The target is 2-amino-4-hydroxy-6-hydroxymethyldihydropteridine diphosphokinase.

Target sequence: MTHKALADLFESLTSCEPEGLQAQPISAVLLALGSNHDADIHLPRVRKCLANLGDITLSTAFQNPDFTATMELPKPDYTNQCVYLSLATPITLQELQQTFKQFECECERQRLTELPTGIKQVTMDIDILLVKLAKKNSLSKNKEFEWSKWITMADRHPFKAHERAGIEELKAGIDSV

Starting minibinder: MLSRFRFYARNPTFARVLEVAFDMIIEEARREGLSEFSLEGFVEKLSRFMGIDLSRYSSGILRELYEAFLDYVAQ

In silico complex, binder last:
């Protein structure tokens, strides 16, 4: 029943390619963070950077096996976490993408100063899953129950199970406040 | 206990992700108008929603995952 209600919500959401929203001011985003290298350093650092942009709410940090690993080529687990970010000041999707790319690059710069391990590493991925457009001179500043007005990033849908798990946690936590 | 499935169940955050994947399979099947779940269809959908290559796993492990999914559907 709870999962049926969430499925109906996601089926009703507008889906757009990011290219179609580049110049649109954004008031809130739902992000997927991922790391399999020094996640205990990079995730907290990125979360602090995000908190400078606005108010954040975090999902559980899920520990997921890398199923491409073999006995001959072992791979570290991924840590995956979703973030709801309500921006203090709306900025365009293009500006958000540039900012998040910079955060990723700063994590990658730190990795490049280390000795090579031979294992493929993802220091930090920041993916935009859902956006809420800022409204011009608009009515409401409240967060109440406007999930149906969110836009799904078409390049990220359908979501992976860990992304869906994080979205469900964030929706439940935000709705219950 | 189940050898390979127990490995996945050891991590409670992964067990939660797996249950969400089961929900996603049910949702997609509903949209497709399917009344039943085949093993092959289950493995295909699970692989996509988890981002996993399940072809590496033994038929016994895949059967155990499928039976767990069917139990989940029945509740």
């Amino acid at each position: 029943m709870t999962h049926k209600a969430l499925a109906d919500l996601f089926e009703s959401l507008t889906s757009c390619e990011p290219e179609g929203l580049q110049a649109q001011p954004i008031s809130a985003v739902l992000l997927a963070l991922g790391s399999n290298h020094d996640a205990d350093i990079h995730l907290p650092r990125v979360r602090k950077c995000l908190a400078n942009l606005g108010d954040i709410t975090l999902s559980t940090a899920f520990q997921n096996p890398d199923f491409t690993a073999t006995m001959e080529l072992p791979k570290p687990d991924y840590t995956n976490q979703c973030v709801y970010l309500s921006l203090a000041t709306p900025i365009t999707l293009q500006e958000l993408q540039q900012t998040f790319k910079q955060f990723e690059c700063e994590c990658e710069r730190q990795r490049l100063t280390e000795l090579p391990t031979g294992i493929k590493q993802v220091t930090m991925d920041i993916d935009i899953l859902l956006v809420k457009l800022a409204k011009k001179n608009s009515l409401s500043k409240n967060k109440e129950f406007e999930w149906s007005k969110w836009i799904t990033m078409a390049d990220r849908h359908p979501f992976k199970a860990h992304e869906r798990a994080g979205i469900e946690e964030l929706k439940a936590g935000i709705d219950s406040v | 206990m189940l050898s390979r499935f127990r490995f996945y169940a050891r991590n409670p955050t992964f067990a939660r992700v797996l249950e969400v994947a089961f929900d996603m399979i049910i949702e997609e099947a509903r949209r497709e108008g399917l009344s039943e779940f085949s093993l092959e269809g289950f493995v295909e959908k699970l692989s996509r929603f988890m981002g996993i290559d399940l072809s590496r796993y033994s038929s016994g492990i895949l059967r155990e995952l499928y039976e767990a999914f069917l139990d989940y559907v029945a509740q």

All structures and outcomes here are model predictions, untested by experiment.

## Round 1

Problem: Do the binder edits V17T, A21F and D23T strengthen binding?

Solution: No, predicted binding gets much weaker. In the binder's second helix, V17 rests against target F62, A161 and H162, A21 grazes target A161, and D23 meets target H3. The variant cannot be placed reliably, so crowding at 21 and added polarity at 17 are only possible causes.

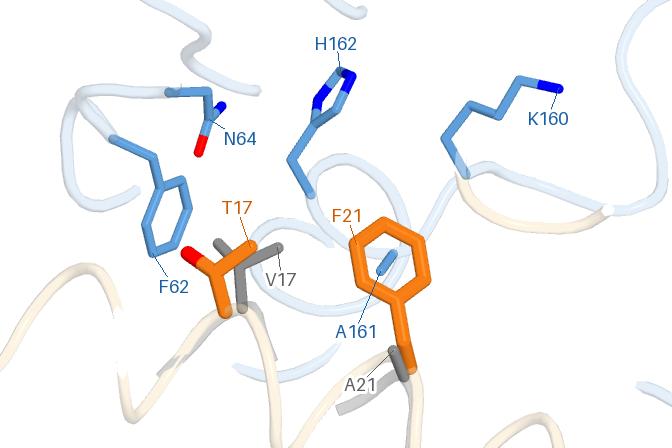
V17T and A21F overlaid on the earlier pose near target F62, A161 and H162, with old side chains gray, new ones orange and target residues blue. Only one of the repeated predictions is pictured each time, with dashes for its possible hydrogen bonds; the text goes by what most predictions agree on, which may be fewer bonds.

## Round 2

Problem: Do A21H, R31H and F49W undermine what the starting design does well?

Solution: Yes, predicted binding suffers badly, and no dependable pose emerges. Histidine probably cannot keep R31's salt bridge to target E11, while the other edits enlarge two residues beside target A161.

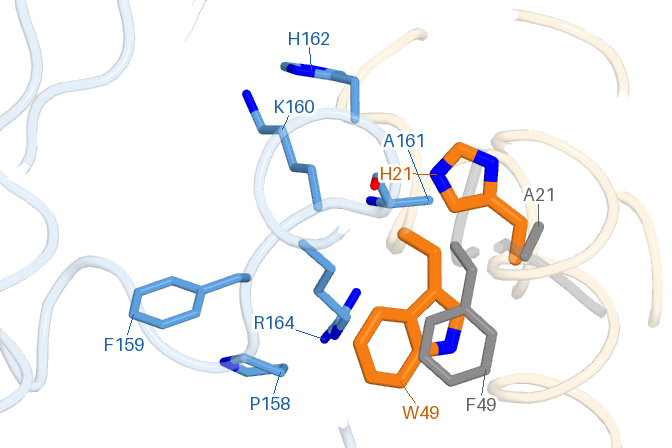
F49W and A21H near target P158, A161 and H162.

## Round 3

Problem: Are F14Y, A21I and E27A a help, a hindrance or neither?

Solution: A large hindrance to predicted binding, with the pose left uncertain. Alanine removes the charge that pairs E27 with target R164, tyrosine adds a hydroxyl to a ring lying against target P65 and F67, and position 21 grows again. Any of these could contribute.

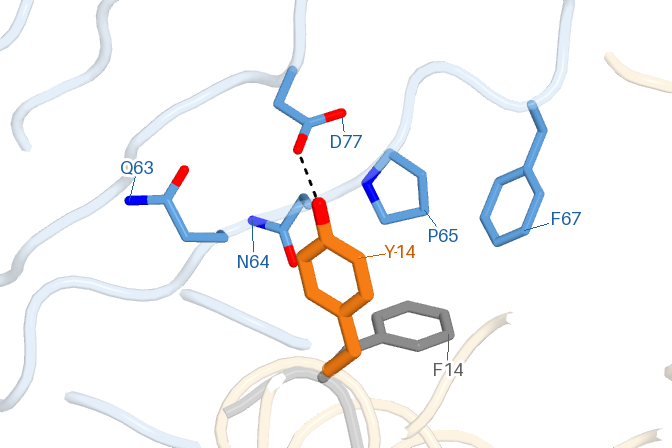
F14Y near target P65 and F67.

## Round 4

Problem: Do F49E and R56K strengthen the binder's hold?

Solution: No, modelled binding gets weaker. Position 49, in the third helix, keeps its backbone hydrogen bond to target A161, but loop residue 56 loses its bond to the backbone of target A69. The salt bridge from E27 to target R164 also disappears.

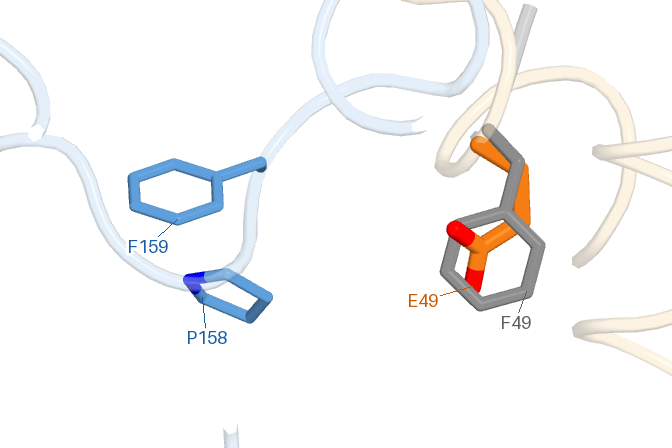
F49E near target P158 and F159.

## Round 5

Problem: Do D23A and M24Q undermine the starting interface?

Solution: No, they build on it, improving predicted binding, and this becomes the working design. M24 lies against target A161 and R164; glutamine keeps the R164 contact and hydrogen-bonds to the backbone of target F159. That bond plausibly outweighs position 23's lost contact with target H3, though neither edit is tested alone.

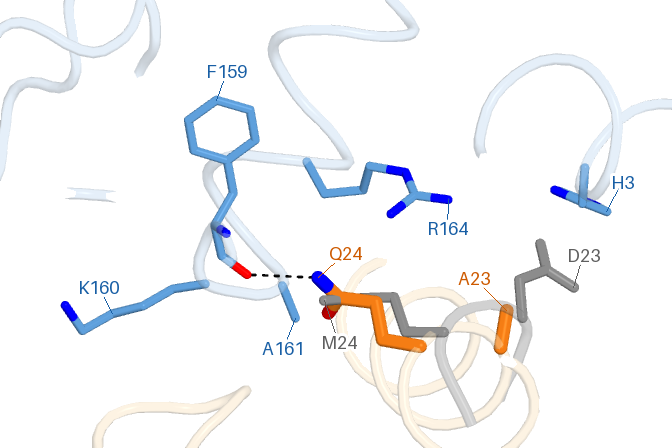
M24Q and D23A near target H3, F159 and R164.

## Round 6

Problem: What is your verdict on T13V, Q24L and R63K: help, hindrance or neither?

Solution: A severe hindrance in the prediction. V13 and L24 still make nonpolar contacts, but the hydrogen bonds to the target backbone at Q63 and F159 vanish. Position 63 of the binder makes no lasting contact either way, so the lost polar groups are the likelier cause.

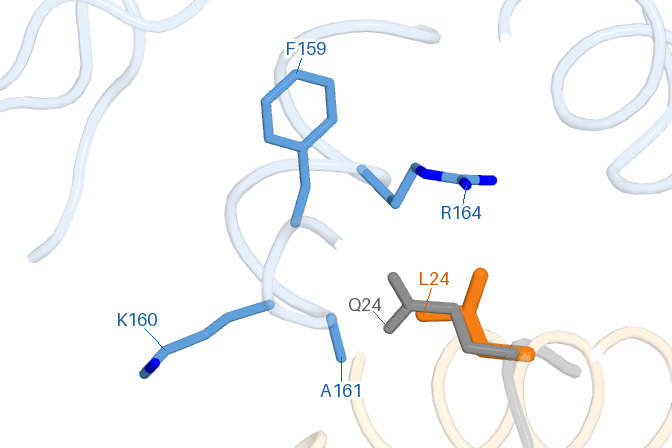
Q24L near target F159, A161 and R164.

## Round 7

Problem: Do Q24V and R31H strengthen binding?

Solution: No, computed binding is far weaker, with no trustworthy pose. Valine lacks the amide that bonds to target F159, and histidine, shorter than arginine and mostly neutral, is probably a poor partner for target E11.

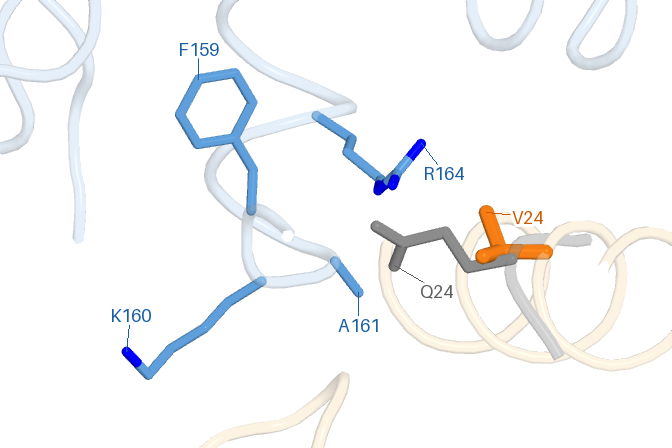
Q24V near target F159 and R164.

## Round 8

Problem: Do V20Y, A21W and Q24M undermine the working design?

Solution: Yes, predicted binding falls sharply, and the binder's placement is unresolved. V20 fits against target A161, R164 and A165, so large rings at 20 and 21 may push the second helix away. Methionine also gives up Q24's amide.

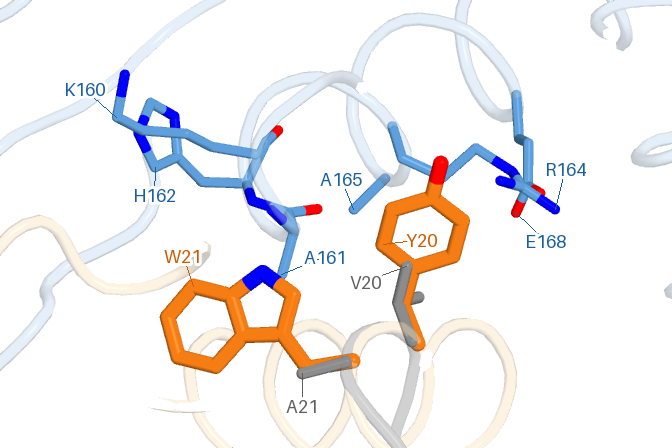
V20Y and A21W overlaid on the earlier pose near target A161, R164 and A165.

## Round 9

Problem: Do N11D, Y57R and Y66F help, hinder or do neither?

Solution: They help predicted binding, and all are carried forward. Loop residue 11 settles more closely against target Q63. Loop residue 57 trades packing and a hydrogen bond with target F67 for contact with target T68, near the like charge of target K75. Binder position 66 stays off the interface. These mixed changes do not clearly explain the gain.

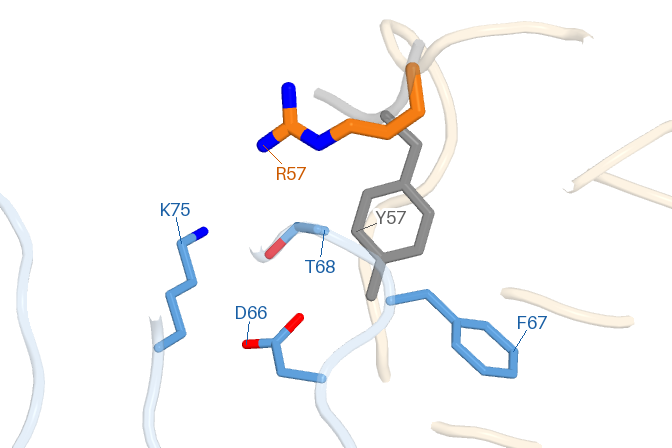
Y57R near target F67, T68 and K75.

## Round 10

Problem: Do F14Y, V17L and L65N tighten binding?

Solution: No, binding is expected to be much weaker, and no reliable pose is found. All three disturb hydrophobic contacts: binder F14 and L65 both touch target F67, and V17 touches target F62. Added polarity or bulk may suit these aromatic surfaces poorly.

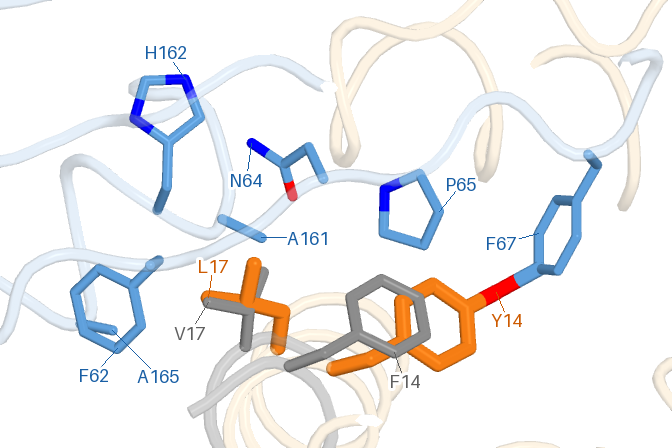
V17L and F14Y near target F62, P65, F67 and H162.

## Round 11

Problem: Do A23E, S47E and I61E undermine what the working design does well?

Solution: No, predicted binding improves, and all three join the working design. The longer E23 reaches target H3, which alanine only brushes, while E47 and E61 make no persistent contact. In the binder's loop, D53 and R56 gain packing against target T68, and R57 bonds to the backbone of target F67. These gains may offset contacts lost by R16 and L65, but no single edit can take the credit.

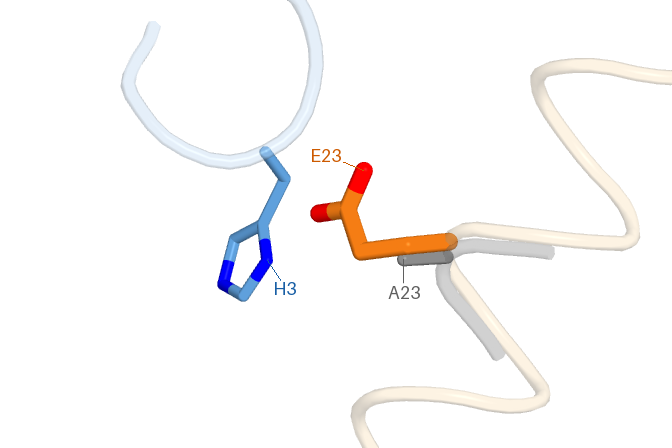
A23E near target H3.

## Round 12

Problem: How would you judge A21W, G51Y and R56M: help, hindrance or neither?

Solution: A major hindrance to modelled binding, leaving no credible pose. Tiny A21 and G51 skim target A161 and K160 respectively, where large rings may not fit. Methionine also lacks the hydrogen-bonding groups of R56, which bonds to the backbone of target T68.

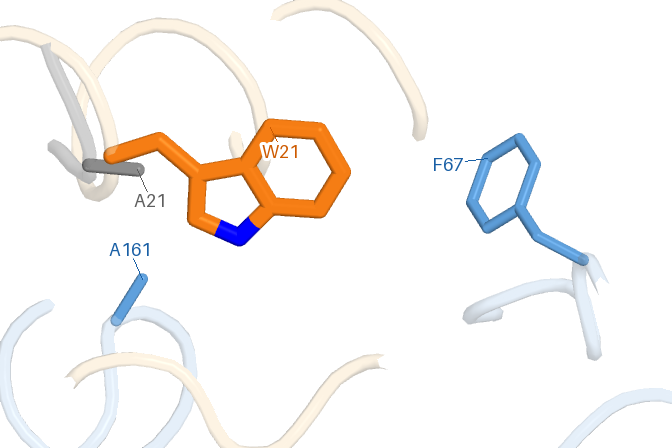
A21W overlaid on the earlier pose near target F67 and A161.

## Round 13

Problem: Do Y8F, F14V and R56V strengthen binding?

Solution: No, predicted binding weakens. F8, in the first helix, gains contact with target F67, but the smaller V14 loses it, as does binder R4. V56 still touches target T68, without the hydrogen bond. The new packing apparently fails to cover these losses.

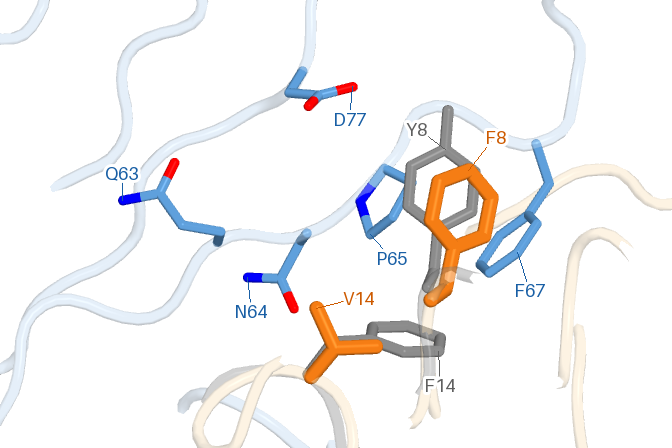
F14V and Y8F near target Q63, P65 and F67.

## Round 14

Problem: Do V17L and D53N undermine the working design?

Solution: Yes, computed binding is weaker. Leucine keeps target F62 and H162 but exchanges target A161 for N64, while N53 still meets target T68. Binder T13 loses target T60, yet R16 and M50 gain polar bonds, so the contacts alone do not explain the decline.

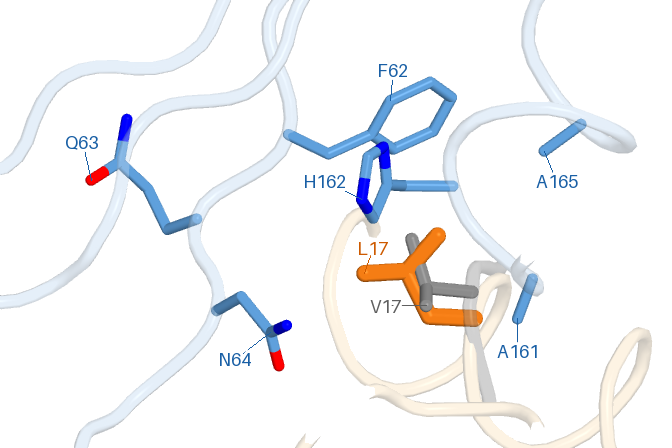
V17L near target F62, N64, A161 and H162.

## Round 15

Problem: Are F5M, D11Y and R16H a help, a hindrance or neither?

Solution: A large predicted hindrance. Y11 spreads over target Q63, N64 and P65 and hydrogen-bonds to target D77. However, H16 loses the salt bridge to target E168, and binder positions 4, 5 and 8 lose their packing on target F67 or P65. Those contacts seem to matter more than the new ones.

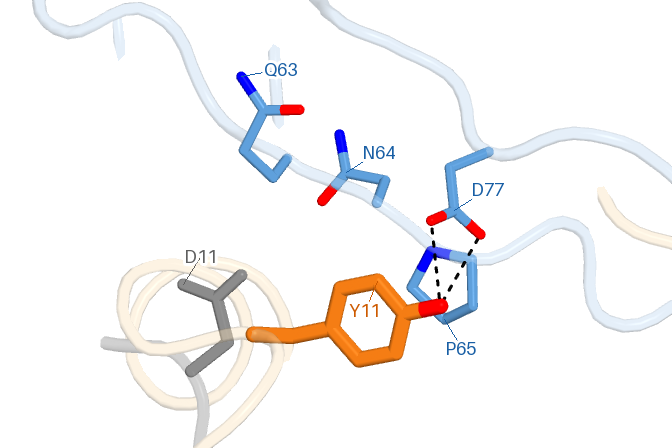
D11Y near target Q63, N64, P65 and D77.

## Round 16

Problem: Do E27D, F49Q and R57K strengthen the binder's hold?

Solution: No, modelled binding gets weaker, and the pose shifts. D27 keeps its charge but appears too short to reach target A7 and R164. Q49 retains the backbone bond to target A161 but loses the ring's contact with target P158. K57 preserves the bonds to the target backbone at F67 and A69.

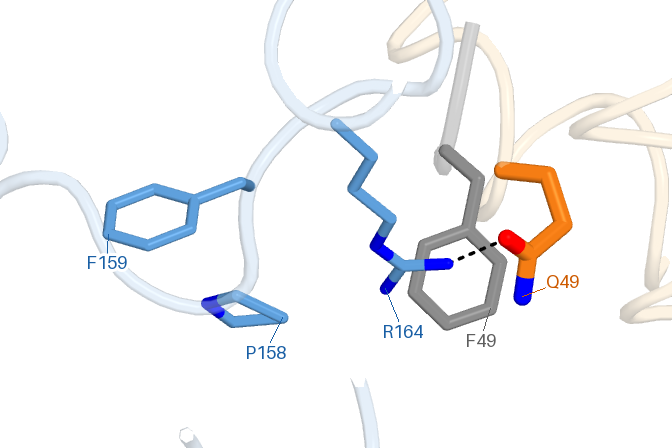
F49Q near target P158, F159 and R164.

## Round 17

Problem: Do V20L, E23K and D53N undermine the existing interface?

Solution: Yes, predicted binding drops steeply. L20 loses target A161, suggesting that valine's compact shape fits better, and the charge-reversed K23 hardly reaches target H3. N53 keeps its contact with target T68, but it also features in round 14's decline, so its lost charge may matter.

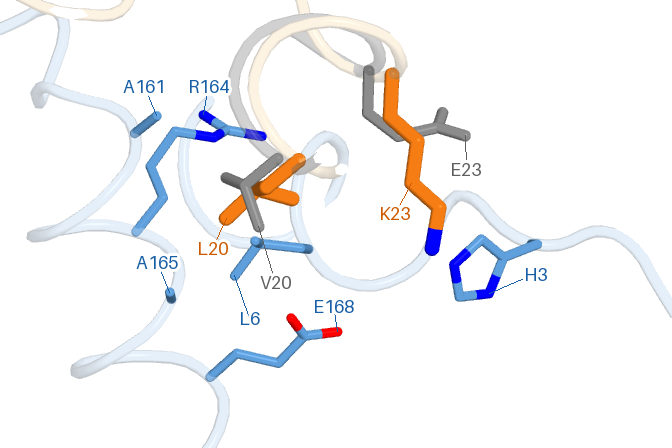
V20L and E23K near target H3, A161, R164 and A165.

## Round 18

Problem: What is your verdict on D11P, M50Q and R57D: help, hindrance or neither?

Solution: A strong hindrance to expected binding. P11 meets target Q63 and Q50 meets target F67, but D57 loses both hydrogen bonds to the target backbone at F67 and A69. Arginine and lysine each make these bonds, suggesting a need for a long hydrogen-bond donor. Binder R4, Y8 and T13 also lose contacts.

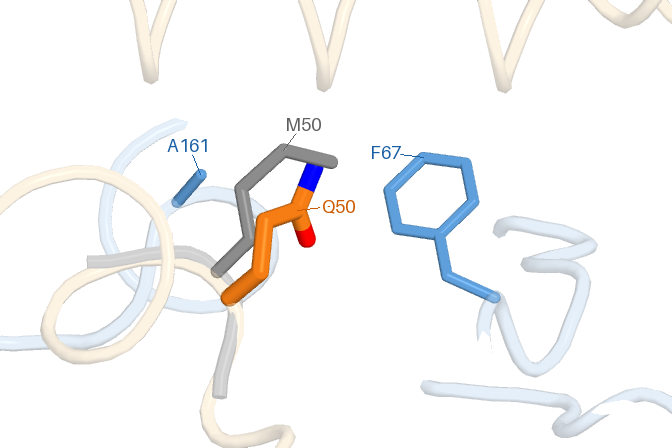
M50Q near target F67 and A161.

## What the target wants

The best design comes from round 11 and is predicted to bind far better than the start, with a confidently modelled interface. It carries N11D, D23E, M24Q, S47E, Y57R, I61E and Y66F.

Final sequence: MLSRFRFYARDPTFARVLEVAFEQIIEEARREGLSEFSLEGFVEKLERFMGIDLSRRSSGELRELFEAFLDYVAQ

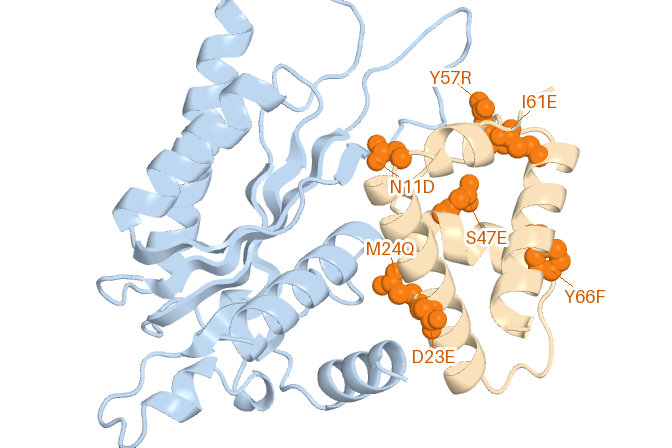
The final complex, with the target pale blue, the binder pale orange and side chains that differ from the start as orange spheres.

Because the edits come in groups, preferences at single positions are inferences. The predictions favor a second helix with a compact nonpolar center: V17, V20 and a small A21 facing target A161 and its surroundings, with F14 against target P65 and F67. Around that center they favor polar side chains of the right reach. T13 and Q24 bond to the target backbone, E23 rests on target H3, and R16, E27 and R31 pair with target E168, R164 and E11 respectively.

Beyond that helix, the predictions favor F49 against target P158, first-helix residues R4, F5 and Y8 over target P65 and F67, and arginines at 56 and 57 bonding to the target's loop backbone from F67 to A69. They disfavor designs that add bulk at 17, 20 or 21, put a nonpolar residue at 24, shorten the salt-bridge partners, or strip the hydrogen-bond donors from 56 and 57.